The binder covers a mostly helical surface of a YtoQ family protein, where exposed aromatic side chains lie beside a low stretch of alanine and glycine, with charged residues around the rim. It is a 71-residue minibinder that lays two helices across this patch. Every structure and every effect on binding described here comes from computation, not experiment.

Target sequence: MIWTVYLSGEIHTDWRERIQAGCAELELPVEFVSPNTDHDSSDAAGDHLGTEENPFWRDHKSSKVNAIRTKNLIESANIGVVRFGSQYKQWNAAFDAGYLAALDTPYITLHDADIIHPLKEVDAAAMAWAQEPEQVVEILRYVTQGK

Starting binder: HHDDDDFAGLTPEEKAERKKELKELALETMDKAQYLNAKYGGSDGMPDEVIEELMKDIFEIFDYALKLKNN

Structure prediction before any mutation:
């Protein structure tokens, strides 16, 4: 079985690349999907449905298209990885974790120890908490063995 | 939000209805987040108090999910 791993979180560090490289090195039976991480491309997603001159309606159409893609990606996933950077107010990452929880799909949180308290609800519903991407790789190694 | 006792003793049919309600709550929260994102021109434009209220709504999803799963 090939595990579909949904990667959600901040786009400013190399956490995705470190997970993907570690899984590739260990030849784990995983494939990765992520939401649209290009900020300009994300804002323009609605333009495929028709051009909007009003910035509010353009942003609203882009949000709708991106939400459809995100919903489908999460629903296709066997397991999620949700990364929080130095600030816990990343509502889109928190929402992705909440939707995974609502679907009873397991997920791993990836964040530093200094934001444990504001994330306690998110971590309580997670299967595991990791501080480094390489720890996520070891969790994925463990859960994909024998599959 | 939901008390653990509210979830105790549910029949299979009642659990299925609660799972449907939980998914509807998550989708309603997604719609609110999309509206707020458009209103403020993205996450960077949202005032902190708006983000905090949205985070509270998101945390209700977790509370519901944990209580349903543990019963």
């Amino acid at each position: 079985m090939i595990w579909t791993v949904y990667l959600s979180g901040e786009i400013h560090t190399d956490w995705r690349e470190r997970i993907q490289a570690g899984c590739a090195e260990l030849e784990l039976p995983v494939e990765f999907v992520s939401p649209n991480t290009d900020h300009d491309s994300s804002d323009a997603a609605g333009d495929h449905l028709g051009t909007e001159e009003n910035p509010f309606w353009r942003d609203h159409k882009s949000s709708k298209v991106n939400a459809i893609r995100t919903k489908n990606l999460i629903e296709s996933a066997n397991i999620g990885v949700v990364r929080f950077g130095s600030q816990y107010k990343q509502w889109n990452a928190a929402f992705d974790a909440g939707y995974l929880a609502a679907l009873d799909t397991p997920y791993i949180t990836l964040h530093d120890a200094d934001i444990i308290h504001p994330l306690k609800e998110v971590d309580a519903a997670a299967m595991a908490w990791a501080q480094e991407p390489e720890q996520v790789v070891e969790i994925l190694r463990y859960v994909t063995q024998g599959k | 939000h939901h008390d653990d006792d509210d979830f105790a003793g549910l029949t299979p049919e009642e659990k299925a209805e609660r799972k449907k309600e939980l998914k509807e709550l998550a989708l309603e929260t997604m719609d609110k987040a999309q509206y707020l994102n458009a209103k403020y021109g993205g996450s960077d434009g949202m005032p902190d108090e708006v983000i905090e209220e949205l985070m509270k709504d998101i945390f209700e999803i977790f509370d519901y999910a944990l209580k349903l799963k543990n019963n």

At the outset, the binder's second helix runs along target Ala67, Phe95, Tyr99 and Ala102. Its third helix crosses target Trp91, Ala94, Gly98 and Ala101 and reaches Glu121 to Ala125. Each variant is compared with the parent, the best design up to that point, and all substitutions are in the binder.

Leu54Tyr is predicted to be damaging. The binder's leucine rests against target Trp91, and tyrosine keeps that contact without adding another. The contacts do not explain the loss, though a rigid ring with a polar tip may fit here less comfortably than leucine.

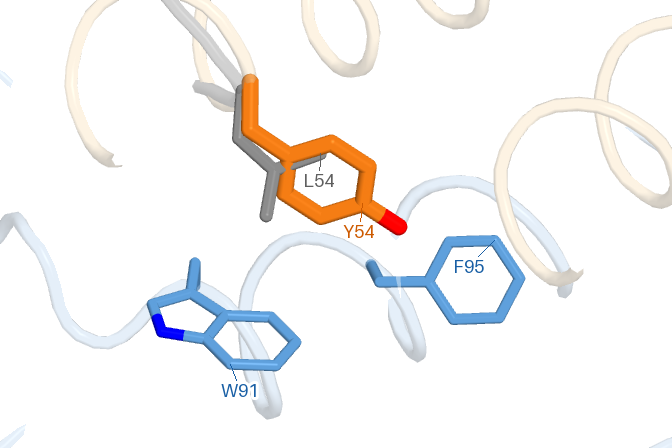
Leu54Tyr beside target Trp91 and Phe95, with the old side chain in gray, the new one in orange and target residues in blue. Only one of the repeated predictions is pictured each time, with dashes for its possible hydrogen bonds; the text goes by what most predictions agree on, which may be fewer bonds.

Phe62Leu + Lys69Arg is predicted to be advantageous, and this variant becomes the parent. Leucine covers target Ala97, Gly98, Glu121, Val122 and Ala125 as phenylalanine did, giving up Ala101. At binder position 69, a salt bridge to target Asp104 gives way to a hydrogen bond with the Ala125 backbone and contact with Met127. The smaller hydrophobe may sit more easily on this shallow surface, or arginine may anchor the helix end better. Their effects cannot be separated.

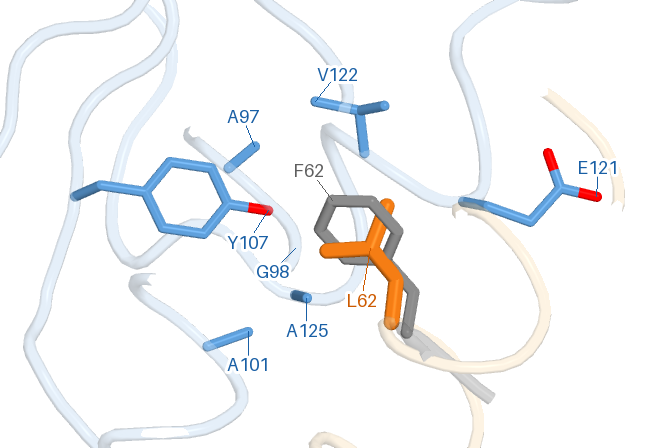
Phe62Leu among target Ala97, Gly98, Ala101, Tyr107, Glu121, Val122 and Ala125.

Gln34Glu + Asn37Asp + Ala38Asp + Arg69Ile is predicted to be severely damaging, and the complex can no longer be modelled with confidence. In the parent, binder Gln34 touches target Ser63, Asn37 grazes Ser63 and Trp91, and Ala38 lies against Phe56, Asp59 and His60. Clustering acids near that aspartate could be costly, as could losing the arginine's hydrogen bond.

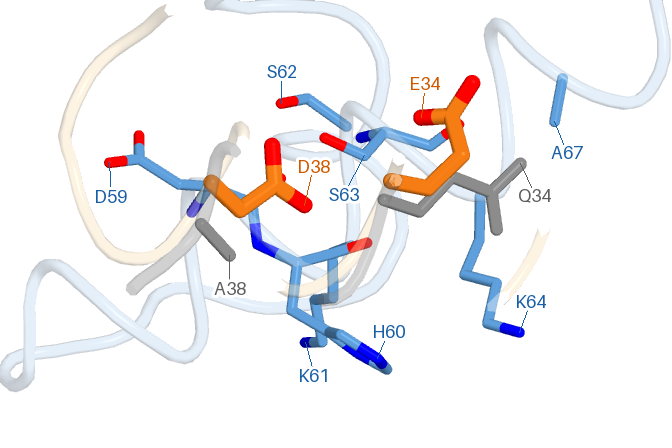
Gln34Glu and Ala38Asp, laid onto the parent's pose, near target Asp59 to Lys64 and Ala67.

For Leu22Trp + Lys39Arg, the predicted effect is strongly damaging. Tryptophan still meets target Ala102, and arginine, like lysine, only brushes target Phe56. Nearby, however, binder Lys23 loses target Glu75 and Leu103, and binder Ala26 loses target Tyr99. The bulky indole may be levering this end of the helix away.

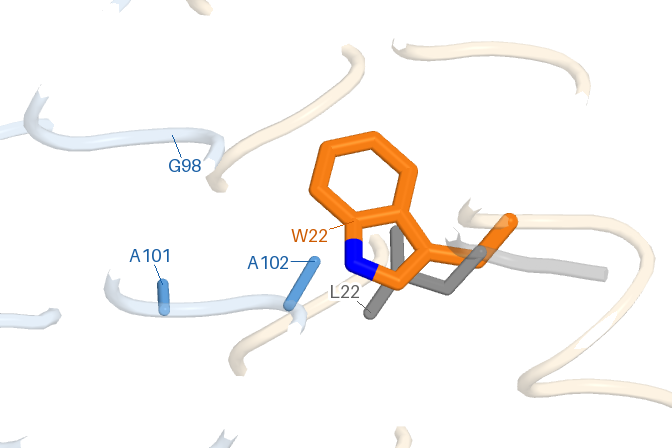
Leu22Trp beside target Gly98, Ala101 and Ala102.

Lys23Asp + Ala65Ile is predicted to be very damaging, leaving the binder without a reliable placement. Binder Lys23 pairs with target Glu75 in the parent, so aspartate would turn an attraction into a repulsion. Binder Ala65 sits against target Ala101, where a branched side chain may not fit. Either could be responsible.

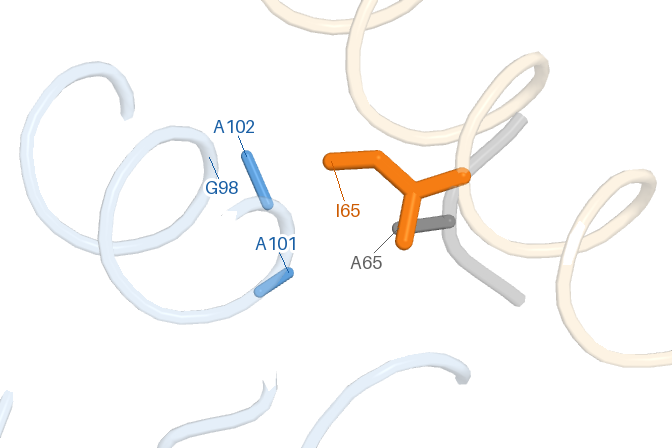
Ala65Ile facing target Gly98, Ala101 and Ala102.

Leu22Trp + Asp31Trp + Ser43Met + Arg69Phe is also predicted to be severely damaging. No trustworthy complex emerges, so only the parent's contacts offer clues. The new side chains cannot reproduce the salt bridge from binder Asp31 to target Lys64, or the hydrogen bonds from binder Ser43 and Arg69 to target Trp91 and Ala125. The suspect tryptophan at binder position 22 is back as well.

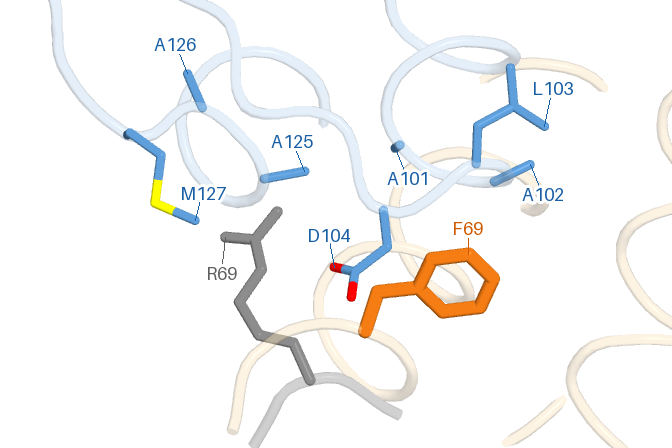
Arg69Phe, laid onto the parent's pose, near target Ala101 to Asp104 and Ala125 to Met127.

Ile51Phe is predicted to be tolerated, with essentially no change, and the parent stays. The ring keeps isoleucine's contact with target Lys89 and adds Trp91. Meanwhile binder Ser43 and Met46 form hydrogen bonds with that lysine, and binder Asp48 makes a salt bridge to it. Binder Met46 and the Ser43 hydrogen bond both part from target Trp91, so gains and losses may cancel.

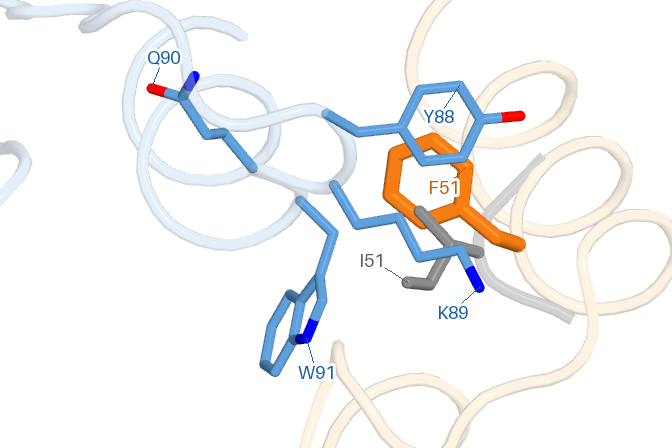
Ile51Phe beside target Tyr88, Lys89, Gln90 and Trp91.

Leu54Lys is predicted to be damaging. Lysine gives up leucine's contact with target Trp91 and only skims Phe95. Binder Ala33 shifts from that tryptophan to the phenylalanine, and binder Ser43 loses its hydrogen bond to the tryptophan. Together with the tyrosine result, this suggests that a wholly nonpolar side chain suits these aromatic neighbors best.

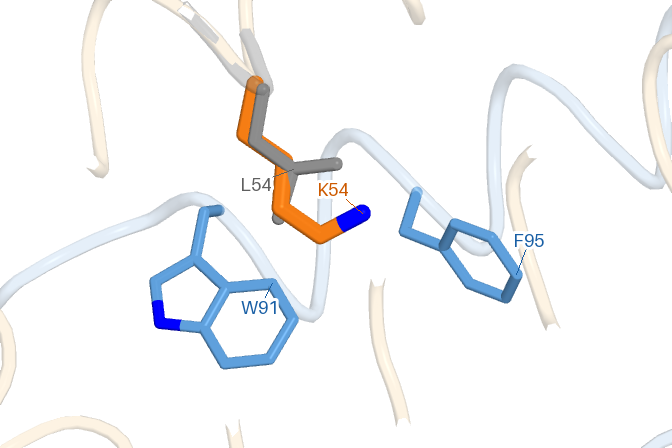
Leu54Lys near target Trp91 and Phe95.

The pair Ala38Asp + Leu66Gly is predicted to be strongly damaging. Aspartate forms hydrogen bonds with target His60 and Ser63 but leaves Phe56 and Asp59. Glycine abandons leucine's contact with target Ala124, and binder Leu62 slips off target Ala97. Glycine also tends to destabilize helices, so the new polar bonds may be poor compensation for a looser third helix.

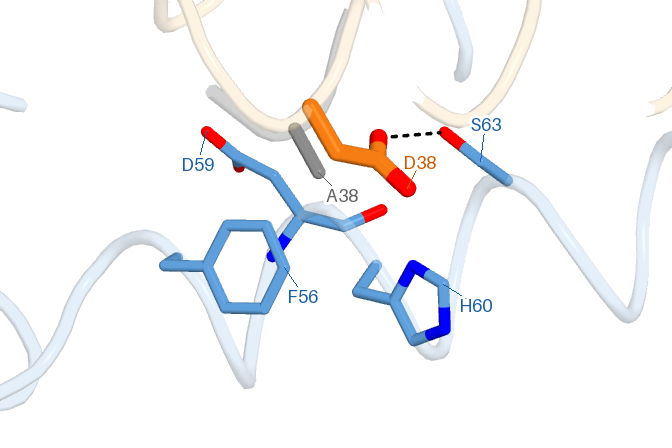
Ala38Asp among target Phe56, Asp59, His60 and Ser63.

Leu22Phe + Ser43Pro + Leu66Gln + Arg69Ala is predicted to be highly damaging, with no dependable binding arrangement. Proline and alanine cannot make the parent's side-chain hydrogen bonds to target Trp91 and Ala125. The leucines that meet target Ala102 and Ala124 become bulkier and more polar, respectively. No single cause can be picked out.

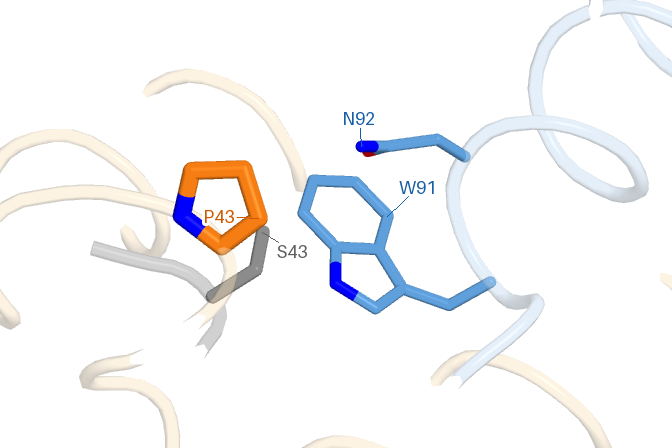
Ser43Pro next to target Trp91 and Asn92.

Glu52Asp + Phe59Tyr + Leu62Glu + Leu66His is predicted to be damaging. Aspartate preserves the salt bridge to target Lys89, while tyrosine, glutamate and histidine add hydrogen bonds to the backbones of target Pro118, Gly98 and Ala124, respectively. But binder Glu62 now puts a charge on a largely nonpolar patch beside target Glu121, and binder Lys23 loses its salt bridge. The cost of stripping water from that glutamate plausibly outweighs the added bonds.

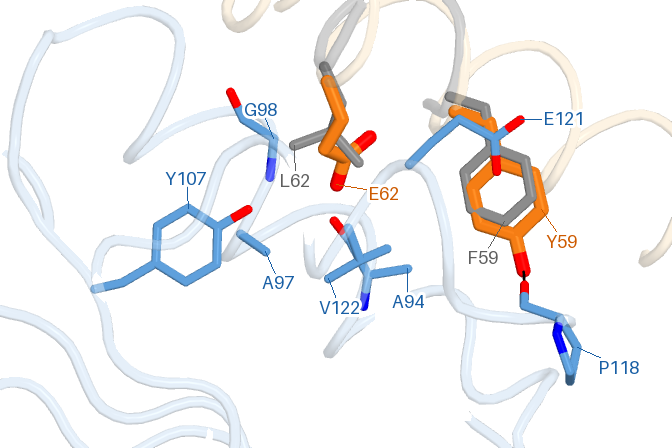
Leu62Glu and Phe59Tyr with target Ala94, Ala97, Gly98, Tyr107, Pro118, Glu121 and Val122.

Asp3His + Gly9Asn + Tyr35Arg + Ile51Phe is predicted to be advantageous, and all four substitutions pass into the new parent. Binder positions 3 and 9 make no lasting contact with the target before or after. Arginine trades tyrosine's contact with target Phe56 for a light touch on His60 and Ser63. Phenylalanine now nestles against target Tyr88, Lys89 and Phe95, and binder Met30 gains target Thr70 and Ile74, although binder Lys23 loses its salt bridge. The aromatic cluster looks favorable, but Ile51Phe alone was neutral, so the gain seems to need at least one of its companions.

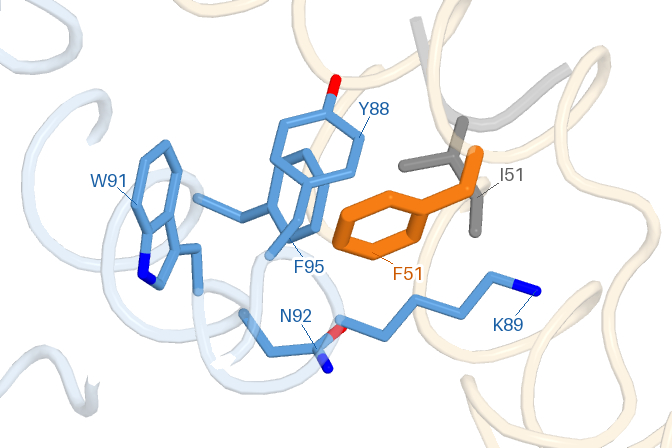
Ile51Phe with target Tyr88, Lys89, Trp91, Asn92 and Phe95.

Against this parent, Leu27Met + Phe51Gln is predicted to be severely damaging. Methionine keeps target Tyr99 but loses Lys71. Glutamine touches target Trp91 in place of Tyr88, Lys89 and Phe95. Binder Met30 also loses target Ile74, and binder Gln34 its hydrogen bond to target Thr70. Dismantling the aromatic cluster is a likely contributor, though both helices are disturbed.

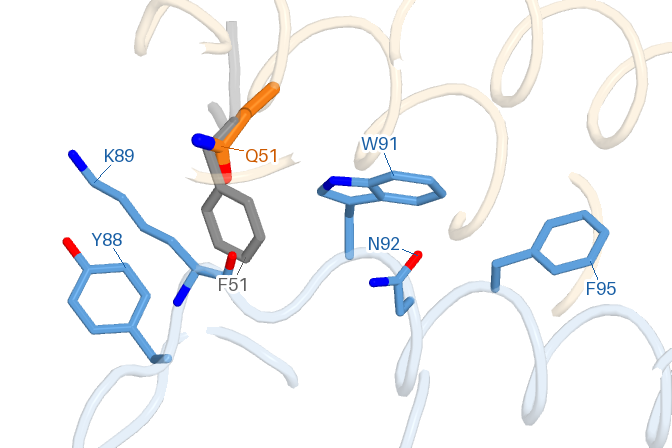
Phe51Gln near target Tyr88, Lys89, Trp91, Asn92 and Phe95.

On its own, Asp31Asn is predicted to be advantageous, and it is carried forward. Both side chains merely graze target Ala67, and the earlier salt bridge to target Lys64 is already absent in the parent. Binder Met30 gains target Asp96, while binder Lys23 loses target Ala102. These small shifts do not clearly explain the gain, but shedding a charge with no partner may help the helix settle.

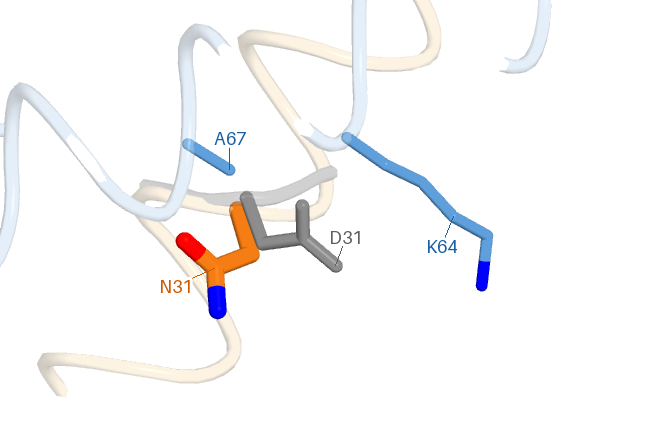
Asp31Asn near target Lys64 and Ala67.

Ala26Ile + Phe51Leu + Glu52Met + Ala65Phe is predicted to be very damaging, and the binder's position becomes uncertain. The parent's alanines lie against target Tyr99 and Ala101, where larger side chains could hold the helices off the surface. The other two substitutions replace both Phe51 and Glu52 of the binder, which contact target Tyr88, so crowding is only one possible cause.

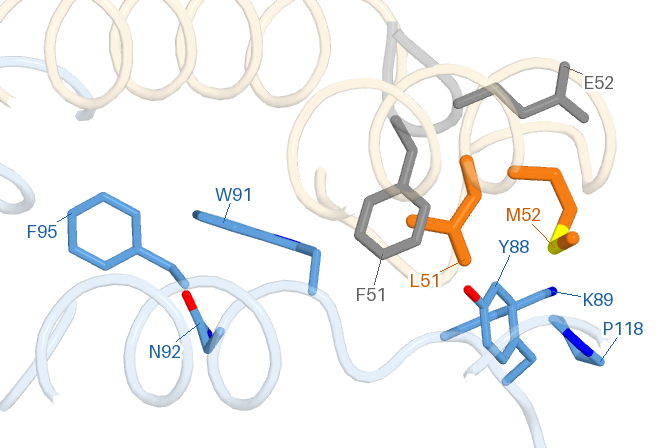
Phe51Leu and Glu52Met near target Tyr88, Lys89, Trp91, Asn92, Phe95 and Pro118.

The single substitution Leu62Arg is predicted to be severely damaging, enough to leave no credible model of the complex. The parent's leucine fits against target Ala97, Gly98, Glu121 and Val122. Although that glutamate might seem a partner for arginine, this result and the earlier Leu62Glu variant suggest a snug site that accepts neither charge.

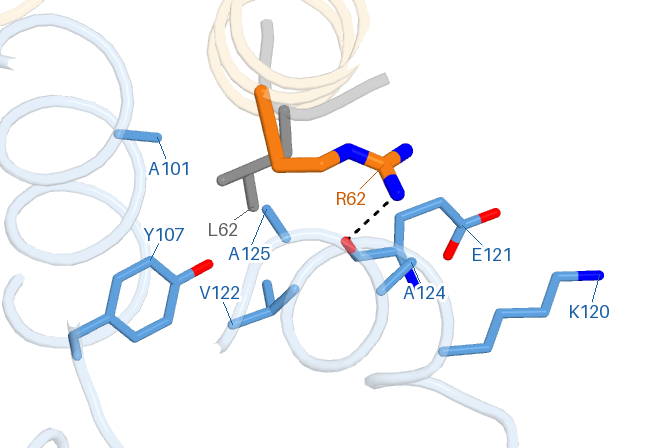
Leu62Arg among target Ala101, Tyr107, Lys120, Glu121, Val122, Ala124 and Ala125.

Met30Tyr + Gln34Asp + Phe51Glu + Leu66Gly is predicted to be strongly damaging. Tyrosine reaches target Ala67 and Lys71 but loses methionine's contacts with Ile74, Asp96 and Tyr99. The shorter aspartate drops glutamine's hydrogen bonds to target Thr70 and the Ala67 backbone. Glutamate gains a salt bridge to target Lys89 while leaving Tyr88 and Phe95, and glycine again vacates target Ala124. A new ion pair apparently cannot offset so much lost fit.

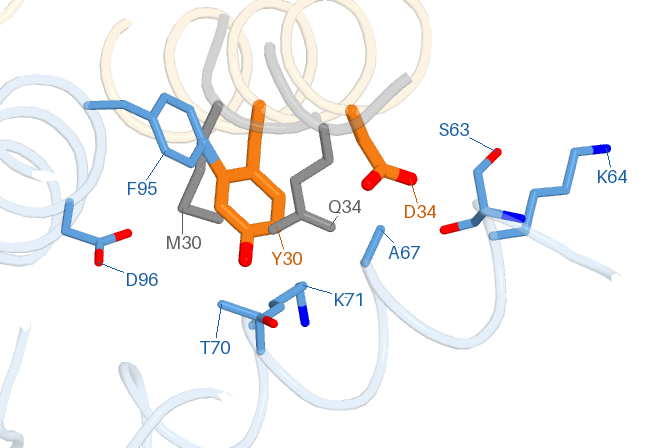
Met30Tyr and Gln34Asp with target Ser63, Lys64, Ala67, Thr70, Lys71, Phe95 and Asp96.

Ala16Glu + Asn31Glu is predicted to be damaging. Binder position 16 stays clear of the target, while Glu31 leans more firmly on target Ala67 than asparagine did. Binder Met30 exchanges target Ile74 and Asp96 for Lys71. This fits a preference for a small neutral residue at binder position 31, though an effect of Ala16Glu cannot be excluded.

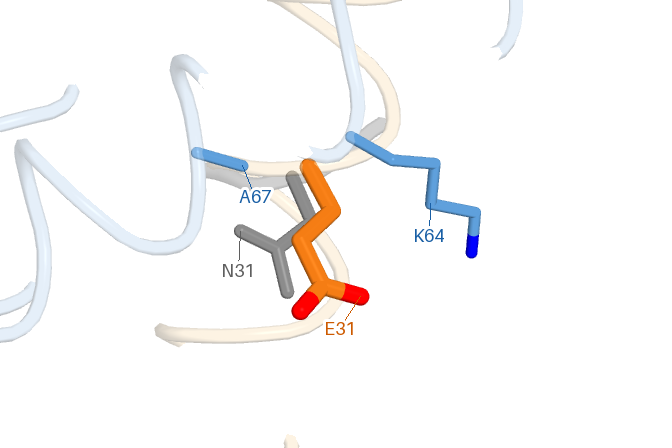
Asn31Glu near target Lys64 and Ala67.

The best design overall is therefore the Asp31Asn variant, which carries Asp3His + Gly9Asn + Asp31Asn + Tyr35Arg + Ile51Phe + Phe62Leu + Lys69Arg relative to the start. Its predicted binding is far better than the starting binder's, and its interface is modelled with confidence.

Final binder: HHHDDDFANLTPEEKAERKKELKELALETMNKAQRLNAKYGGSDGMPDEVFEELMKDIFEILDYALKLRNN

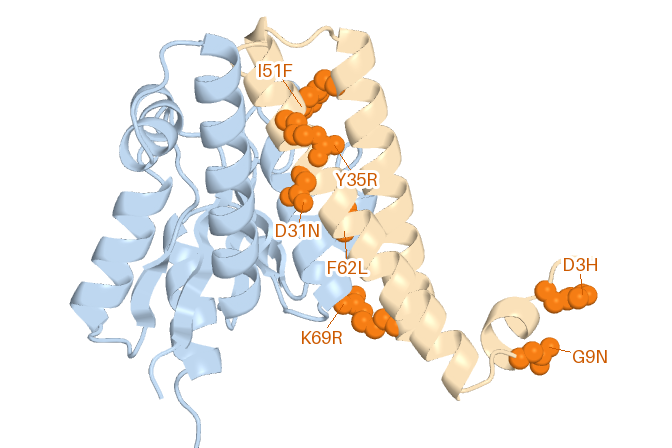
The whole final complex, with the target in pale blue, the binder in pale orange and side chains that differ from the start as orange spheres.

The predictions favor a close-fitting, nonpolar center for a binder to this target. Binder Phe51, Leu54, Met55 and Ile58 gather around target Phe95, with Phe51 and Met55 also reaching Tyr88, and binder Met30 extends from target Thr70 and Ile74 to Tyr99. Over the low surface around target Gly98, leucine is the favored residue at binder position 62. The best design also keeps leucines at binder positions 22, 27 and 66, and small alanines at 26 and 65.

Polar groups are favored at the rim, where they have partners. Binder Gln34 bonds to target Ala67 and Thr70, Asn37 to target Asn92, and Arg69 to the backbone of target Ala125. Binder Ser43, Met46 and Asp48 hold target Lys89, and binder Lys19 pairs with target Asp104. At binder position 31, neutral asparagine is preferred to an acid.

The clearest things to avoid, according to the predictions, are a charge at binder position 62 and a polar-tipped side chain at 54. Evidence from combined substitutions also argues against extra bulk at binder positions 22, 26 and 65, polar residues at 51, glycine at 66 and giving up the arginine at 69. In these models, extra hydrogen bonds or salt bridges do not rescue a variant that disrupts the nonpolar fit.